A single tryptophan sits among the strands that form the binding site of our target, a DUF6314 domain-containing protein from the Terrabacteria group. An isoleucine of an 87-residue minibinder rests against it. Nothing here is measured: every structure and outcome is a prediction.

Target sequence: MLLPTDLLGEWELRRTVDDRLAGQRGTVTGTTTLTSTGPDEVRWDEAGTMHFGGRATPVSRTLFVRRAPDDRWTVHFADGRVFHDWAWGERVDHPCTPDHYAGVLDGDAGHWTVRWEAHGPAKDYVLVSDLRRRSHAAD

Starting binder: MKSKKKLHIFDEIDMLVVVVEGDDKELLEKLKELIEELIEKYDADGKPKVFFEKEEDNYSVILSFQVLSEIKNPVAEKVRKIFEEVQ

The predicted pose of the binder on its target:
């Protein structure tokens, strides 16, 4: 069972985006960084470049992973609202009627993945993020 | 002379990337302003990333922003309406 604190540091990010409804595929490459901002909070930053149809576009986002008094961790959007539980290797859900997002975080302290499936009346896509720890020798 | 314009919206869970392409620079600058004004209200960081690019006779405006999943669909629809109504 990995915790957010086991994943602190910089990660090489590669994400595959498969938008089945629009018939489009893309990738995101860049850096994911997990940083402790306090005893009960890990900041989860992504900064990268999205590639679709020969086009390159900068993208970024910030999430916060917070520990509750019962030692559970939850992932929050940048404005503080809850996104999903941190539940390593287990399916987590983010319902947003009429849409639904189902995710899995899995792997080890050197290499982990985040898979999301999104389904709704006007969306059907799969995101797979592959995160590999930056070389310790290069540090 | 016809003005060509295209809209692409790329959807991720808490992010949208809006791409507007066209051959009319003035039209694209107007669209950029209206869309940027809209998304500033909804960007979780309040600072959408905006990129303007020209290649030959074609222009592209790229706006990327973190938007909450609960309002993402309505925001995307507002972007589409701006794109459709201008010109």
């Amino acid at each position: 069972m990995l915790l957010p604190t086991d994943l602190l540091g910089e990660w090489e990010l590669r994400r595959t985006v498969d938008d089945r409804l629009a018939g489009q595929r893309g990738t995101v490459t860049g850096t994911t960084t997990l940083t402790s901002t306090g005893p009960d909070e890990v900041r989860w930053d992504e900064a990268g470049t999205m590639h679709f149809g020969g086009r390159a576009t900068p993208v970024s986002r910030t999430l916060f992973v917070r520990r509750a008094p019962d030692d559970r961790w939850t992932v929050h959007f940048a404005d503080g609202r809850v996104f999903h539980d941190w539940a390593w290797g287990e399916r987590v859900d983010h319902p947003c009627t009429p849409d639904h997002y189902a995710g899995v975080l899995d792997g080890d302290a050197g290499h982990w993945t985040v898979r999301w499936e999104a389904h709704g009346p006007a969306k059907d896509y799969v995101l797979v993020s592959d995160l590999r720890r930056r070389s310790h020798a290069a540090d | 002379m016809k003005s060509k314009k295209k809209l692409h919206i790329f959807d991720e869970i808490d992010m949208l990337v809006v791409v507007v392409e066209g051959d009319d620079k003035e039209l694209l600058e107007k669209l950029k302003e209206l869309i940027e004004e809209l998304i500033e209200k909804y960007d979780a960081d309040g600072k959408p990333k905006v990129f303007f690019e020209k290649e030959e006779d074609n222009y592209s405006v790229i706006l990327s922003f973190q938007v909450l999943s609960e309002i993402k669909n309505p925001v995307a629809e507002k972007v589409r309406k701006i794109f459709e109504e201008v010109q």

Each mutant changes the best binder so far, which we call the incumbent.

We begin with D11L+D45S. Binder Asp11, on the first strand, forms a salt bridge with target Lys123 and a hydrogen bond with Tyr125, while binder Asp45 has no steady partner. The sequence containing both changes is predicted to bind more loosely and is dropped. No reliable pose emerges, so the lost polar pairing is only a suspect.

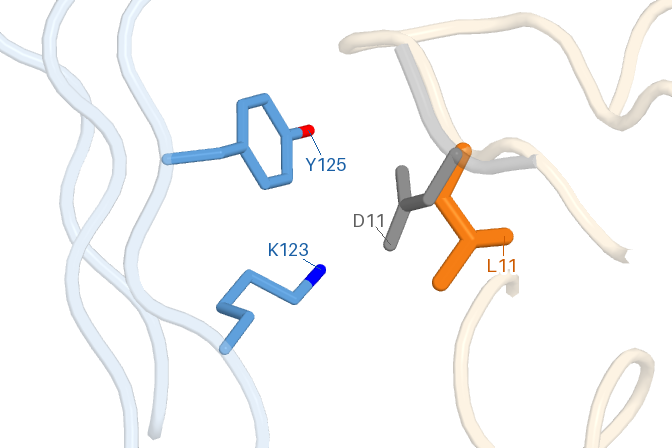
D11L beside target Lys123 and Tyr125, with the old side chain gray, the new one orange and the target's residues blue. The close-ups each come from a single predicted structure, whose polar contacts are dashed; a bond that most other predictions lack is treated as absent in the text.

H8Y+D11A removes the same aspartate and replaces binder His8, which grazes target Gln24. In silico, the pair should leave affinity about the same, and the incumbent stays. Ala11 only brushes target Val17 and Tyr125, while Tyr8 rests on target Arg55. A gain may be offsetting a loss.

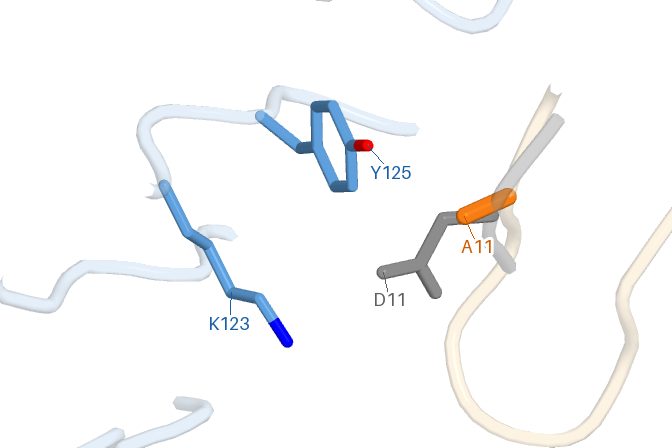
D11A with target Lys123 and Tyr125.

In E12D+Q66M, binder Glu12 starts out paired with target Arg15 but near the like-charged Glu46, and binder Gln66 touches target Arg61 and the Thr62 backbone. The mutant's modelled grip is no tighter or looser, so neither change is kept. Asp12 pairs with both arginines, perhaps compensating for Met66 losing contact.

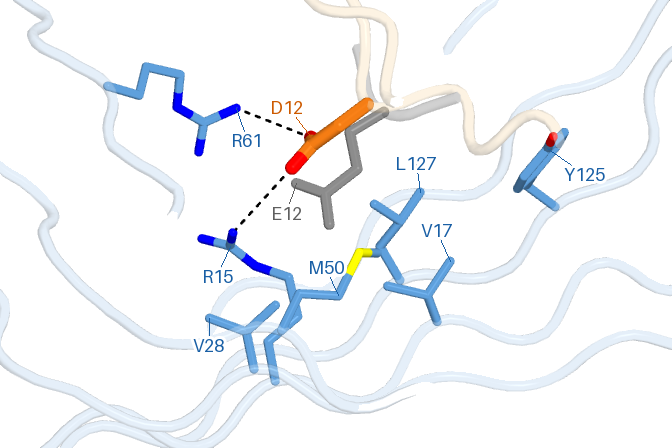
E12D among target Arg15, Arg61 and Leu127.

Q87N shortens the binder's last residue, which has no lasting contact with the target. Judged against the incumbent, it confers no predicted change and is set aside. Asn87 is equally detached, although binder Glu53 gains a salt bridge to target Arg55.

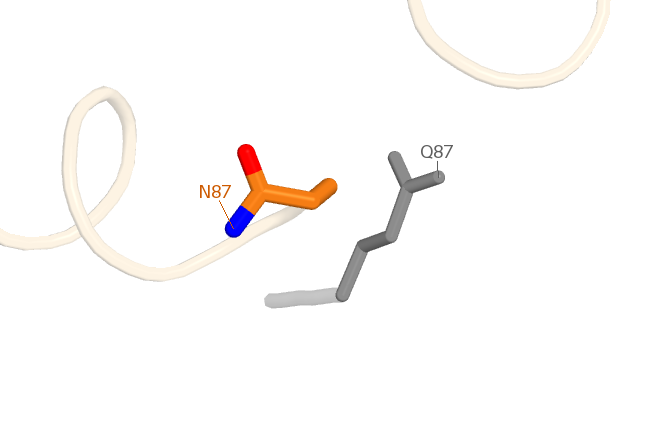
Q87N, with no target residue near enough to draw.

F10M replaces a first-strand ring lying against target Met50 and Phe52. Given this change, the binder is predicted to bind better, and it becomes the incumbent. Met10 keeps both partners and adds target Val17 and Gln24, while binder Val19 meets Phe52. A flexible chain probably follows this surface more closely than a rigid ring.

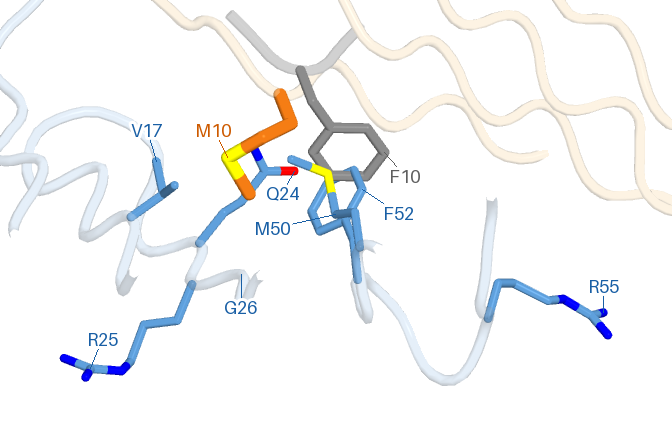
F10M amid target Val17, Gln24, Met50 and Phe52.

Next comes E12M+I62L. Binder Glu12 now contacts target Arg15, Met50 and Tyr125, and binder Ile62 lies on target Arg55 and Thr57. The computed verdict is stabilizing for binding, and both changes carry forward. Met12 nestles against target Val17, Met50 and Leu127, while Leu62 keeps the old partners. That greasy patch plausibly prefers methionine to a charge, though neither change is tested alone.

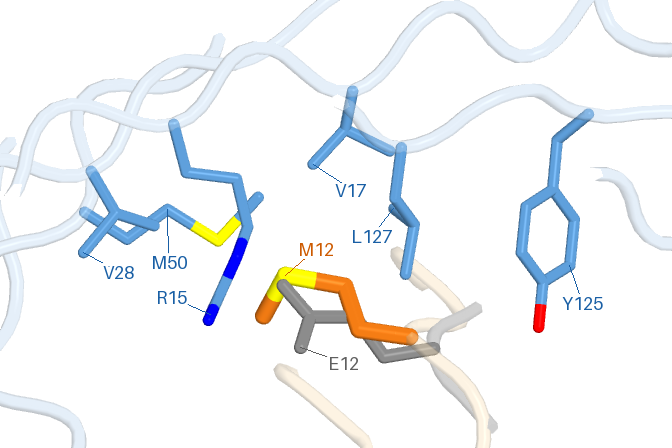
E12M with target Arg15, Val17, Met50 and Leu127.

S69P alters a binder loop serine that hydrogen-bonds to target His94. The sequence containing it is predicted to bind more tightly and takes over as incumbent. Pro69 sits against the rings of target Phe77, His94 and Tyr101. This packing, perhaps with a stiffer loop, seems to outweigh losing the hydrogen bond and binder Glu70's salt bridge to target Arg81.

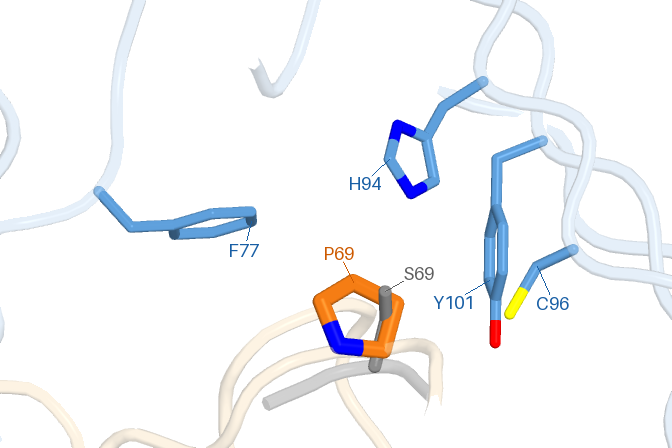
S69P beside target Phe77, His94 and Tyr101.

M12W+D14E enlarges both binder Met12, in its hydrophobic patch, and binder Asp14, a loop residue that pairs with target Arg61 and touches Phe77. In silico, this should lower affinity sharply, so the incumbent stands. Both new residues keep the old partners, but binder Ile13 loses target Leu127 and binder Met15 loses Arg61. Extra bulk at either position may displace these neighbours.

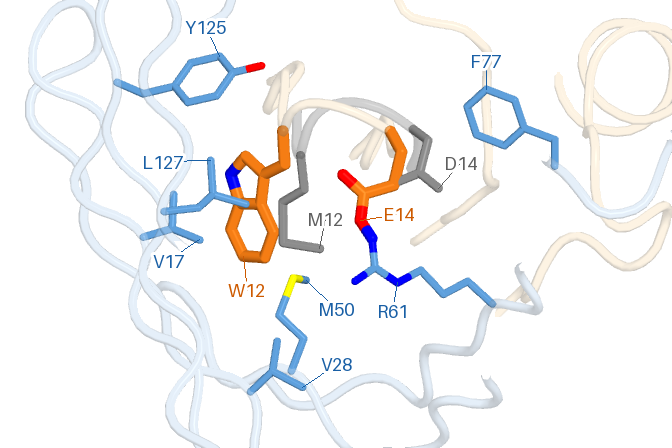
M12W+D14E with target Met50, Arg61, Phe77 and Leu127.

L68W replaces a binder loop leucine lying on target Phe77 and Arg81. The mutant's predicted grip is looser than before, and leucine stays. Trp68 touches the same two residues, so the contacts offer little explanation, though binder Ser64 slips off target Val59.

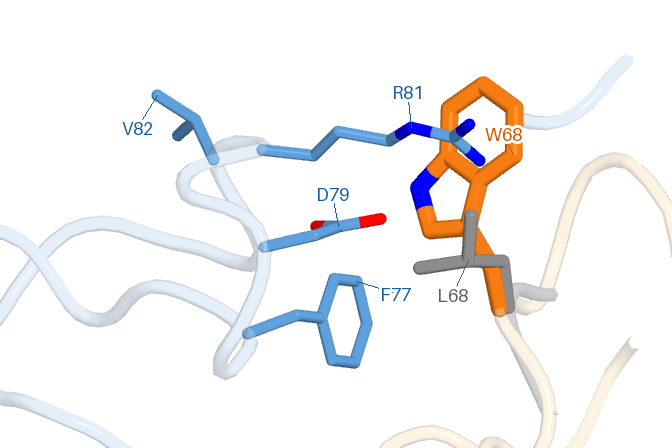
L68W near target Phe77, Asp79 and Arg81.

V19I adds a carbon to a second-strand residue that touches target Phe52. Against the incumbent, it confers no appreciable change in modelled binding and is not kept. Ile19 also reaches target Arg55, apparently to little benefit.

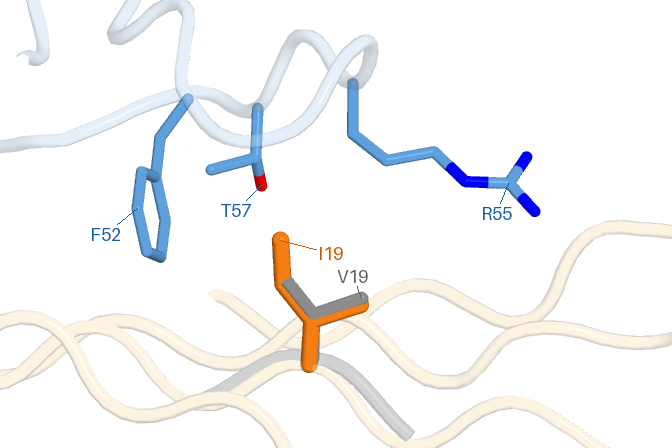
V19I with target Phe52, Arg55 and Thr57.

A44G trims a binder loop alanine that just skims target Ala78. With it, the binder is expected to bind no differently, so alanine remains. Gly44 has no steady contact, suggesting that the methyl group contributes little.

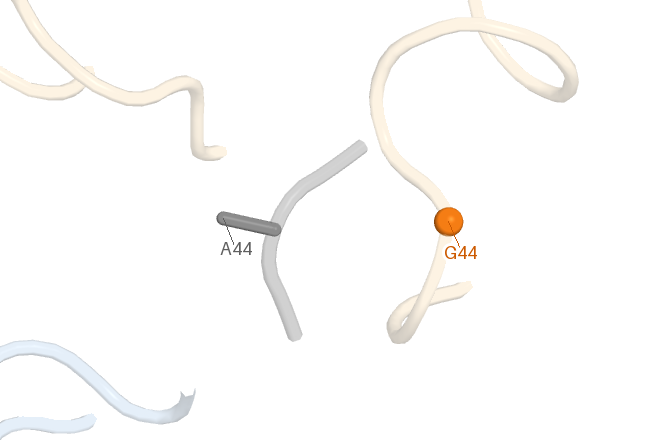
A44G, with the old binder laid onto the new pose and no target residue close enough to draw.

D11V changes binder Asp11 alone, removing the carboxylate that holds target Lys123 and Tyr125. The predicted verdict is strongly destabilizing for binding, and the mutant is discarded. Val11 merely grazes Tyr125. The lost polar bonds probably matter, although the tolerated alanine mutant suggests that valine's shape also hurts, or that Tyr8 compensated there.

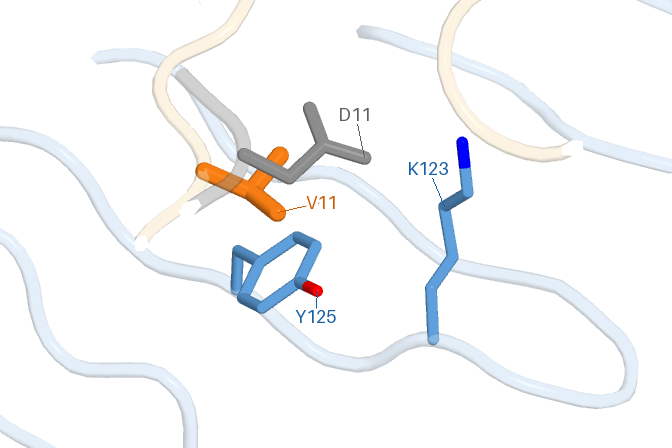
D11V beside target Lys123 and Tyr125.

A44F puts a ring where binder Ala44 skims target Ala78. This sequence is expected to bind about as tightly as before and is set aside. Phe44 spreads over target Phe77, Ala78 and Asp79, yet neither adding nor removing contact at this position seems to count for much.

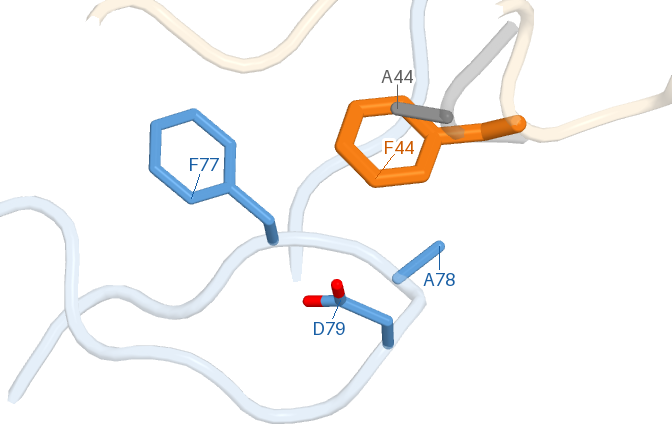
A44F with target Phe77, Ala78 and Asp79.

In L62G+L68Y, binder Leu62 starts in light contact with target Ala56 and Thr57, and binder Leu68 lies on target Phe77 and Arg81. In silico, the pair should not alter affinity, and neither change is adopted. Gly62 hardly reaches Thr57, while Tyr68 keeps its partners and hydrogen-bonds to target Asp79. The effects may be small or may cancel.

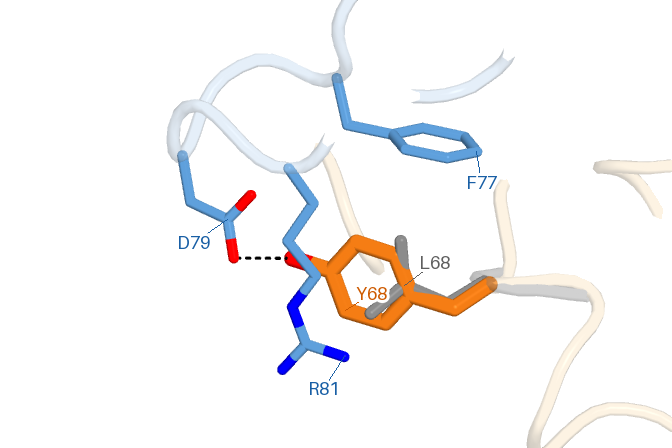
L68Y near target Phe77, Asp79 and Arg81.

D11E lengthens the binder acid that engages target Lys123 and Tyr125. This mutant's computed grip is tighter, making it the incumbent. Glu11 keeps the salt bridge and hydrogen bond, while elsewhere binder Lys47 pairs with target Asp45. The longer chain may let the same charge meet its partners with better geometry.

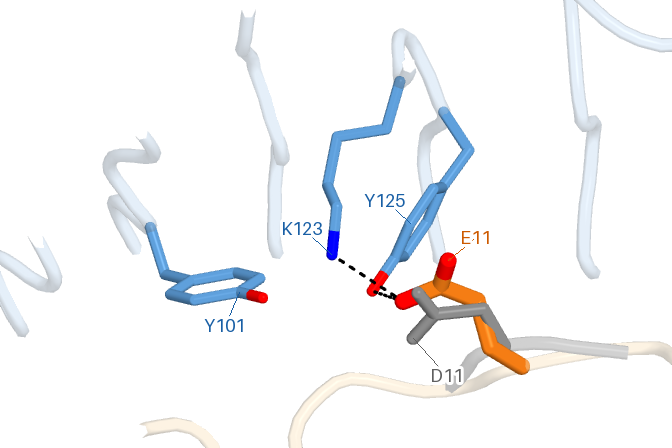
D11E with target Tyr101, Lys123 and Tyr125.

K54S replaces a third-strand lysine that has no steady target partner. Compared with the incumbent, it makes no predicted difference and is left behind. Ser54 also stays out of the interface, which is presumably why.

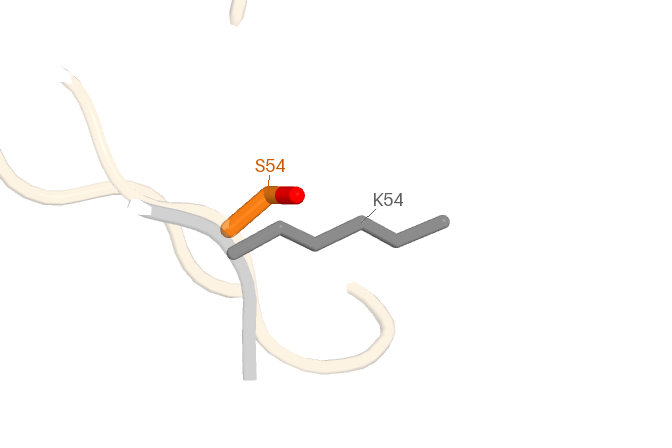
K54S, with no target residue within drawing distance.

S64M+K72F removes two hydrogen-bond donors. Binder Ser64 bonds to the backbone of target Pro58, and binder Lys72, on the second helix, bonds to target Tyr101 and Tyr125 despite the nearby positive Lys123. Given both changes, the binder is expected to bind far worse, so they are rejected. Met64 touches target Val59 and Phe72 touches Tyr101, but those hydrogen bonds are gone. Packing seems a poor substitute at one or both sites.

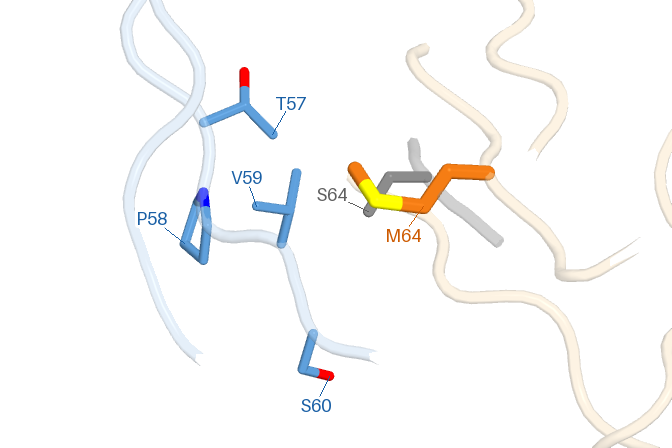
S64M beside target Thr57, Pro58, Val59 and Ser60.

M15P+K47I alters binder Met15, which lies on target Val59 and Arg61, and binder Lys47, which bonds to target Asp45, Ser60 and Thr62. The computed verdict is severely destabilizing for binding, and the incumbent holds. There is no trustworthy pose to inspect. Proline, lacking a backbone NH, may disrupt the second strand, and isoleucine cannot make lysine's side-chain bonds.

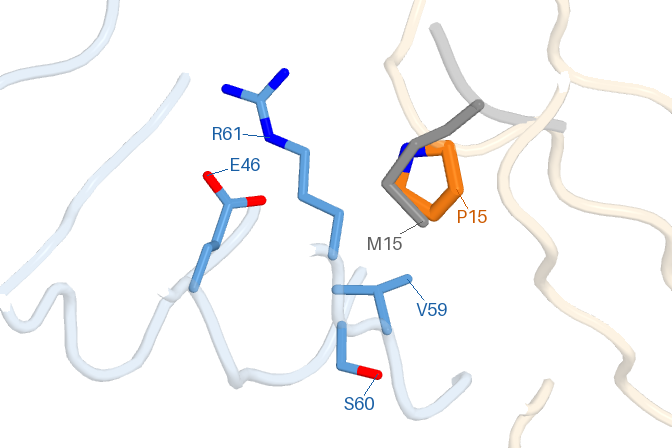
M15P laid onto the earlier design's pose, near target Glu46, Val59, Ser60 and Arg61.

In H8M+S60A, binder His8 starts against target Phe52, and binder Ser60 brushes target Arg55. The sequence containing both is predicted to bind more tightly and becomes the incumbent. Met8 covers target Phe52 and Gly53, while Ala60 settles on Arg55, as do binder Leu62 and, through a salt bridge, Glu53. A closer fit around this target turn is plausible, but the credit cannot be divided.

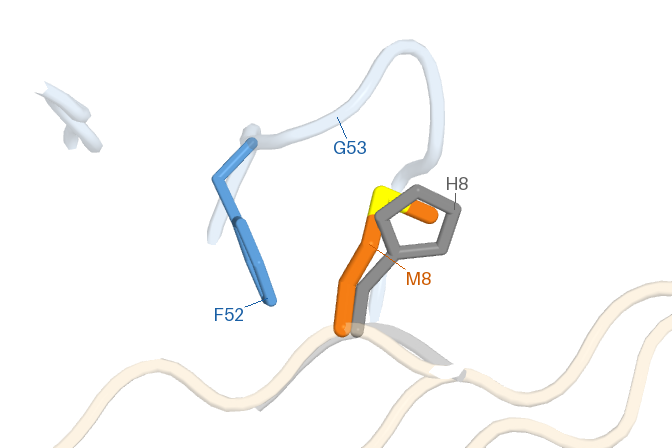
H8M with target Phe52 and Gly53.

That mutant is the best design overall. It carries H8M+F10M+D11E+E12M+S60A+I62L+S69P and is predicted to bind far better than the start, with a confidently modelled interface.

Final binder: MKSKKKLMIMEMIDMLVVVVEGDDKELLEKLKELIEELIEKYDADGKPKVFFEKEEDNYAVLLSFQVLPEIKNPVAEKVRKIFEEVQ

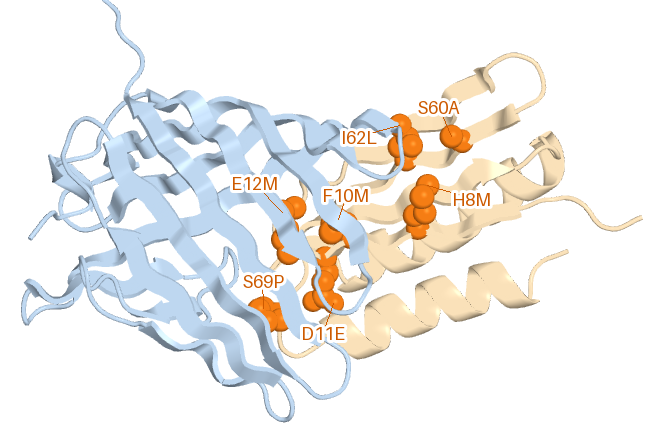
The whole final complex, with the target pale blue, the binder pale orange and side chains that differ from the start as orange spheres.

For this target, the predictions favor flexible hydrophobic side chains on the binder's first strand. Methionines at 8, 10 and 12 cover target Val17, Met50, Phe52 and Leu127, though only position 10 is tested alone. Position 11 does best as an acid, preferably glutamate, facing target Lys123 and Tyr125. Binder Ile13, never varied, occupies the aromatic patch at target Trp116, and proline at binder position 69 suits target Phe77 and His94.

The predictions disfavor valine at binder position 11 and tryptophan at 68. On the weaker evidence of paired changes, they also favor avoiding extra bulk at 12 and 14, keeping proline out of 15, and preserving the binder's polar Lys47, Ser64 and Lys72. The changes tried at 19, 44, 54 and 87 offer little, even when they add contacts.